# Substitutions in a minibinder for a bacterial dehydratase

The target is a putative bacterial pterin-4-alpha-carbinolamine dehydratase.

Target sequence: MSELKEKHCTPCKKETTPLNAEEIKHFKKKINEDWKVVDDKKIRKSFSVKDFNAAIAFAQKIAVLADEEDHHPDLGVHYGSVEVEISTHNIGGLSPNDFILAAKIDAI

Starting binder, the first template: MSAELRRLLREIERFYEWLRRFYRHRPGVTHVLTVRIEGDVLTATIIFRAKNGDELARAIFTFRARERPSQ

The predicted pose of the binder on its target:
Amino acid sequence: MSELKEKHCTPCKKETTPLNAEEIKHFKKKINEDWKVVDDKKIRKSFSVKDFNAAIAFAQKIAVLADEEDHHPDLGVHYGSVEVEISTHNIGGLSPNDFILAAKIDAI
Amino acid sequence: MSAELRRLLREIERFYEWLRRFYRHRPGVTHVLTVRIEGDVLTATIIFRAKNGDELARAIFTFRARERPSQ
């Protein structure tokens, strides 16, 4: 069972240290393998959808999750895909919250 | 601008309005929709920010007109 999708994001303070490479590797194993780590600062995954209307519907579901968790991704929206990019901006890198949100998005 | 890009822009604008309504429960939210059309390419960016400046939503759309009149 994926335990990350059952967790909840918690506020990160500016003094929080971003995850290091080994910690990132640990969390990466707990989300869908298609998520890519970018520069140890963000994670990115492209989600295939049927068409543009499906892309919008998916983006709306993400907005609901992001509001509930108070943690928000960046989206790139295309004809048949939505690219999702997650990071913790106020610490300049990745936190456990990014992987929690990724796991929840995987379960949509 | 092609008919396809006009239709996509309308759907982007409807999504923008949906987000405006969705975030009504948060006071002080700012938002912007930026649209650029260069030749057969449409680029649009939607940004919603909380009162404290944190991004609540950031969505980037990039579309190139694919249909030809002869199809």

Nothing here is measured in a lab: the structures are computed, and each effect is judged from the predicted interface.

## Step 1: F15D

Problem: Is F15D good or bad for predicted binding?

Solution: Very bad. Phe15, in the binder's first helix, rests against the target's helical Ile56, Ala59 and Gln60. With aspartate, no reliable pose emerges, probably because a short, charged side chain cannot cover this largely nonpolar patch.

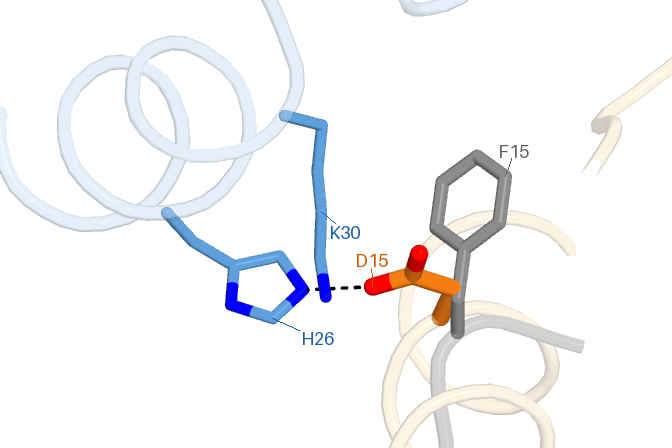
F15D near target His26 and Lys30, with the old binder overlaid on the new pose (old side chain gray, new orange, target residues blue). These views use one predicted model apiece and draw its polar contacts as dashes; the text goes by what most predictions agree on, which may be fewer bonds.

## Step 2: R58V

Problem: Can the R58V variant out-bind the template in the prediction?

Solution: No, it falls far short. Arg58, in the binder's third strand, lies against target Asp74 and pairs its backbone with target Leu75. Valine leaves the docking uncertain. It could make the same backbone bond, so the loss likely reflects arginine's reach and positive charge.

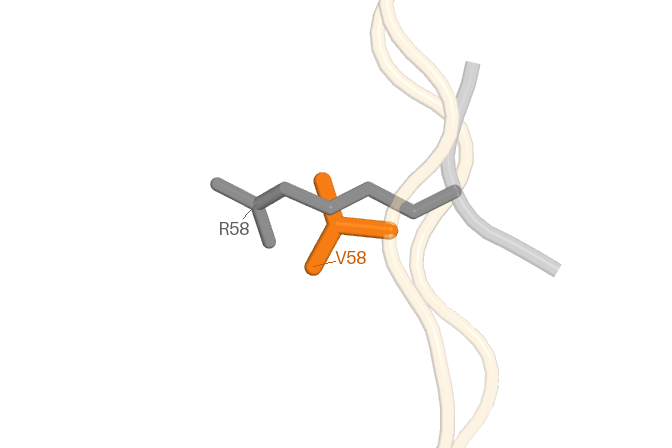
R58V, with the old binder overlaid on the new pose and no target residue close enough to draw.

## Step 3: R66E

Problem: R66E: keep or toss, going by predicted binding?

Solution: Toss; modelled binding worsens sharply. Neither residue at this binder loop position holds a steady target contact. Elsewhere, binder Glu4 and Leu8 lose target Tyr79, and binder Arg58 slips off target Asp74, suggesting that the charge reversal acts indirectly.

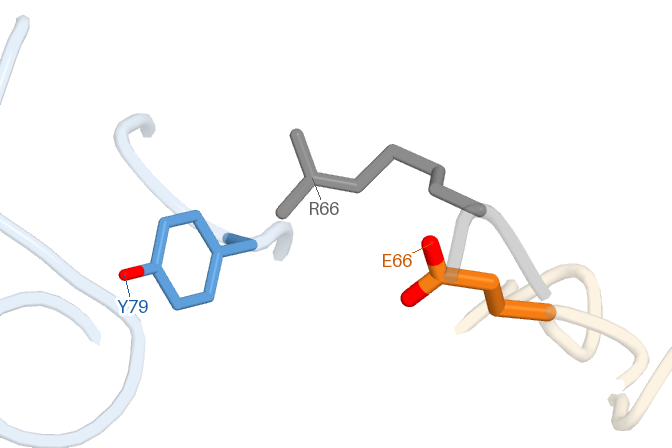
R66E, shown with target Tyr79.

## Step 4: I12R

Problem: Is the I12R variant predicted to bind less well than the template?

Solution: Yes, far less well. Ile12, on the binder helix, leans on target Phe52, whereas the arginine variant finds no convincing placement. A long, charged side chain presumably fits poorly into this hydrophobic contact.

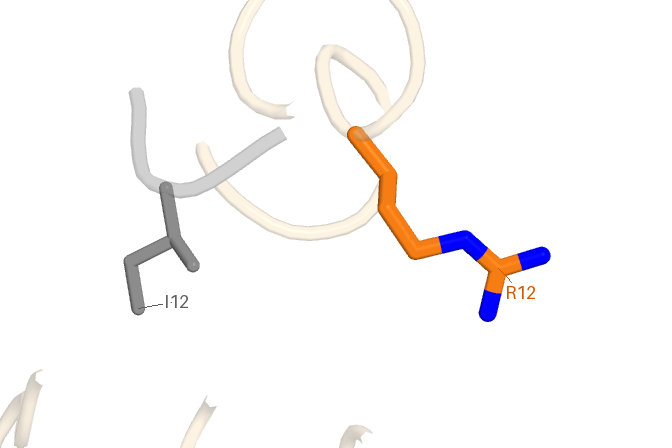
I12R, with the old binder overlaid on the new pose and no target residue within drawing range.

## Step 5: W18F

Problem: Good or bad for modelled binding: W18F?

Solution: Bad, by a wide margin. The binder's helical Trp18 covers target Gln60 and Ala63, and with phenylalanine the pose becomes unreliable. An aromatic ring alone seems insufficient; tryptophan's larger surface may be what counts.

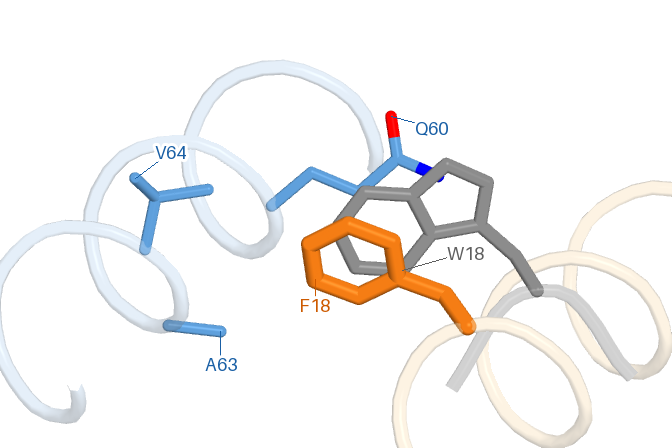
W18F with target Gln60, Ala63 and Val64.

## Step 6: R26M

Problem: Can the R26M variant be expected to out-bind the template?

Solution: No, it falls well short. From a binder loop, Arg26 forms salt bridges with target Asp67 and Asp70. Methionine gives no trustworthy pose, plausibly because it offers length without the charge these carboxylates favor.

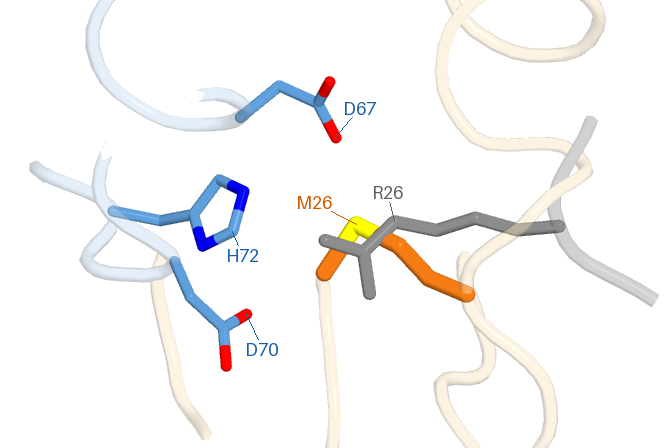
R26M with target Asp67, Asp70 and His72.

## Step 7: L8A

Problem: On predicted binding, do we keep or toss L8A?

Solution: Keep; computed binding improves, and this becomes the template. Leu8 on the binder helix touches target Phe52 and Tyr79, while alanine retains only Phe52. Binder Glu11 gains target Asn53, binder Trp18 gains target Val64, and binder Thr62 pairs its backbone with target Val77. Meanwhile, binder Glu4, Arg58 and Phe63 lose contacts with target Tyr79, Asp74 and His78, respectively. The smaller side chain may let the binder settle into longer strand pairing.

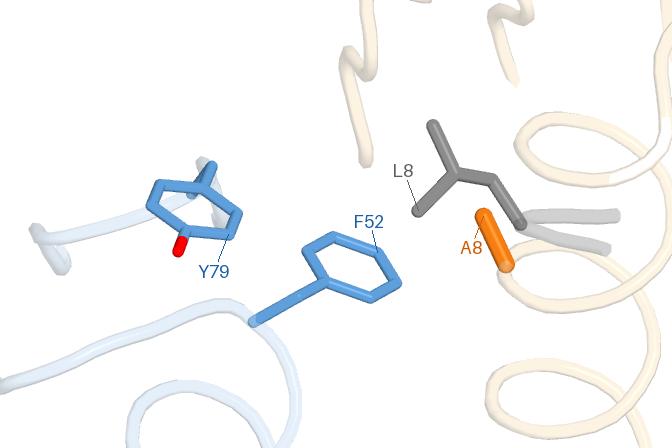
L8A with target Phe52 and Tyr79.

## Step 8: W18S

Problem: Does the W18S variant bind less well than the template, as modelled?

Solution: Yes, much less well. Binder Trp18 now spans target Gln60, Ala63 and Val64. Serine only hydrogen-bonds to Gln60, and binder Arg26 loses its salt bridge to target Asp67. The polar bond apparently cannot replace broad packing.

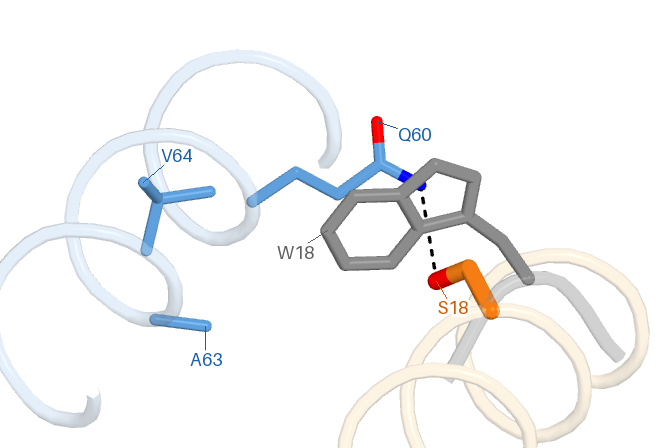
W18S with target Gln60, Ala63 and Val64.

## Step 9: W18Q

Problem: Is W18Q good or bad for computed binding?

Solution: Very bad. Glutamine merely grazes the patch that tryptophan covers. Binder Tyr23 picks up target His72, but binder Glu11, Arg26 and Phe63 lose target Asn53, Asp67 and Tyr79, respectively. Like phenylalanine and serine, glutamine probably lacks the bulk needed here.

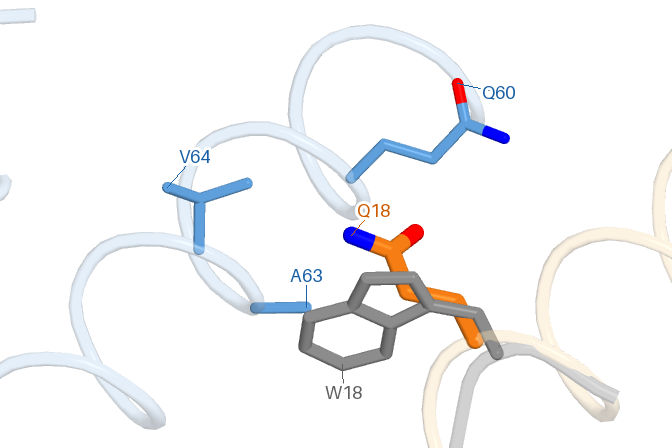
W18Q with target Gln60, Ala63 and Val64, the old binder overlaid on the new pose.

## Step 10: E55V

Problem: Can the E55V variant beat the template's predicted binding?

Solution: Yes, it can, and it becomes the template. Glu55, in a binder loop, sits near the similarly negative target Asp74. Valine only brushes target His72, while binder Arg58 regains its packing against Asp74. The benefit likely comes from removing repulsion.

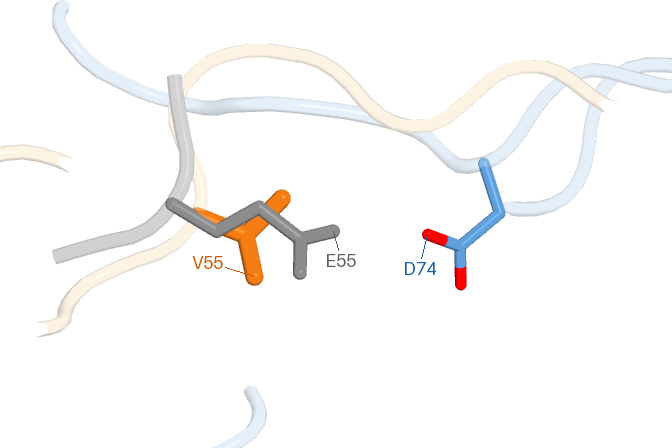
E55V with target Asp74.

## Step 11: E13R

Problem: E13R: keep or toss, for modelled binding?

Solution: Either. Predicted binding is about the same, so the template stays. Neither residue at this position on the binder helix steadily engages the target, which may explain the tolerance.

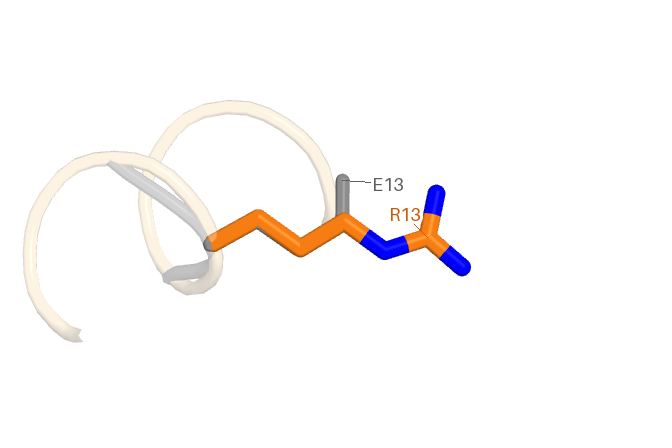
E13R, with no target residue near enough to draw.

## Step 12: L19N

Problem: Is the L19N variant expected to bind less well than the template?

Solution: Yes, far less well. Leu19 on the binder helix only skims target Ala63. Asparagine hydrogen-bonds to target Gln60 and binder Phe61 gains target Ile56, while binder Glu11 loses target Phe52. These contacts do not explain so large a drop; perhaps leucine supports the binder's own fold.

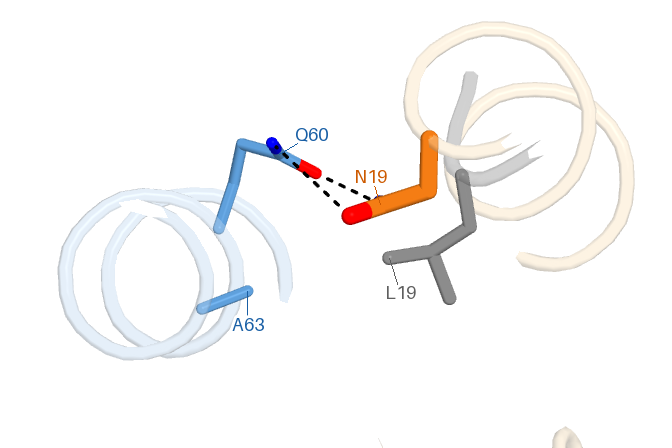
L19N with target Gln60 and Ala63.

## Step 13: E11R

Problem: Good or bad for predicted binding: E11R?

Solution: Neither, and the template stands. Glu11 on the binder helix lies against target Phe52. Arginine instead hydrogen-bonds to target Asn53 and Gln60 and, along with binder Phe61, meets target Ile56. The cost of pinning down a flexible side chain may offset these gains.

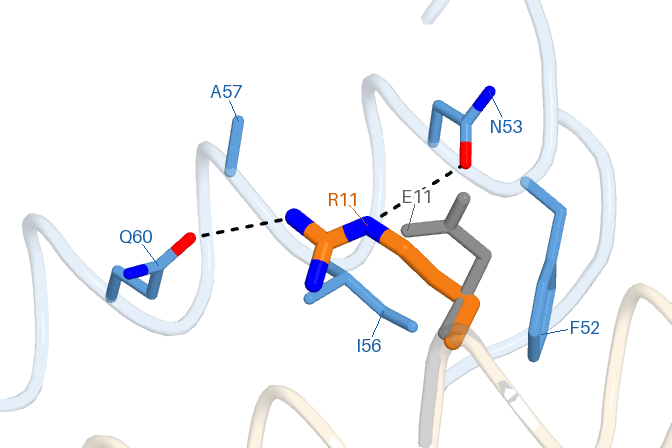
E11R with target Phe52, Asn53, Ile56, Ala57 and Gln60.

## Step 14: E11D

Problem: Can the E11D variant out-bind the template, as computed?

Solution: No, it roughly ties, so binder Glu11 remains. The shorter aspartate trades packing against target Phe52 for glancing contact with target Phe52, Asn53 and Ile56. Taken with the arginine result, this suggests that the position contributes little.

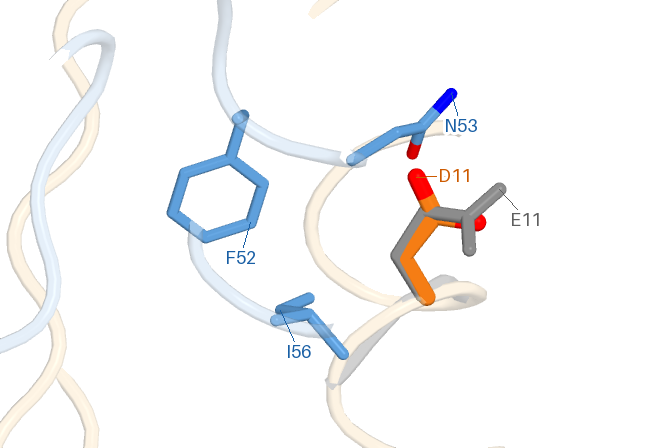
E11D with target Phe52, Asn53 and Ile56.

## Step 15: I60Y

Problem: Judging by expected binding, do we keep or toss I60Y?

Solution: Either. Modelled binding hardly moves, and the template is unchanged. Both residues at this binder strand position form backbone hydrogen bonds with target Leu75 and Val77, although binder Arg58 loses its packing against target Asp74. The backbone seems to do the work here.

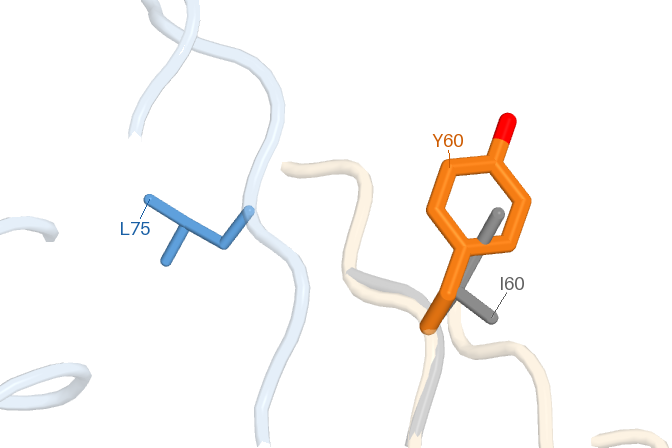
I60Y with target Leu75.

## Step 16: A57F

Problem: Is the A57F variant predicted to bind less well than the template?

Solution: No, its predicted binding is better, making it the template. Ala57, in the binder's third strand, has no lasting target contact, but phenylalanine reaches target Ala63 and Leu75. Binder Ala59 also meets Leu75, and binder His25 hydrogen-bonds to target Asp67. Binder Glu11, Arg58 and Phe63 give up packing against target Phe52, Asp74 and Tyr79, respectively. The ring plausibly fills a hydrophobic gap between the target's helix and strand.

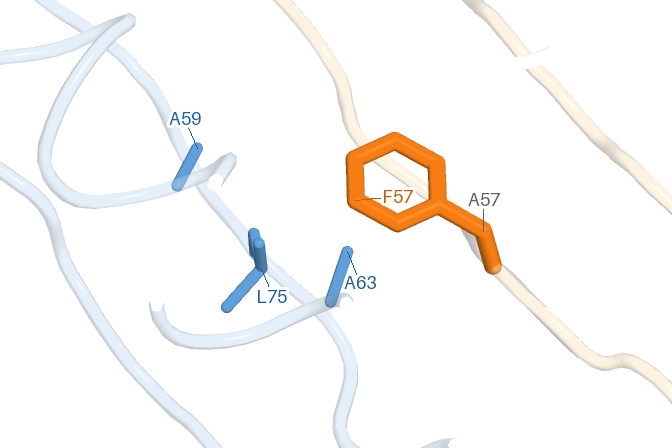
A57F with target Ala59, Ala63 and Leu75.

## What this target wants

The best design carries L8A+E55V+A57F, and its predicted binding is far better than that of the starting binder.

Final sequence: MSAELRRALREIERFYEWLRRFYRHRPGVTHVLTVRIEGDVLTATIIFRAKNGDVLFRAIFTFRARERPSQ

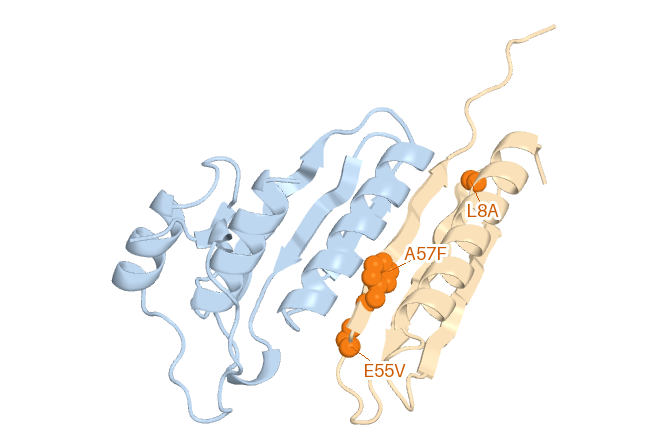
The final complex, with the target pale blue, the binder pale orange and the L8A+E55V+A57F side chains as orange spheres.

Along the binder helix, the predictions favor a hydrophobic face: small Ala8 and branched Ile12 against target Phe52, Phe15 over target Ile56, Ala59 and Gln60, and bulky Trp18 over target Gln60 and Val64. Binder Phe22 extends this face but is untested, while Leu19 appears important despite little target contact.

Along the binder strand, they favor backbone pairing with target Leu75 and Val77, with a large nonpolar side chain at binder position 57. They also favor positive charge, with binder Arg26 forming salt bridges to target Asp67 and Asp70, and binder Arg58 to target Asp74. Binder positions 11, 13 and 60 tolerate the substitutions tried.

On the binder, the predictions argue against charged or polar replacements at positions 12, 15 and 19, shrinking Trp18, removing Arg26 or Arg58, and placing glutamate at position 55 or 66.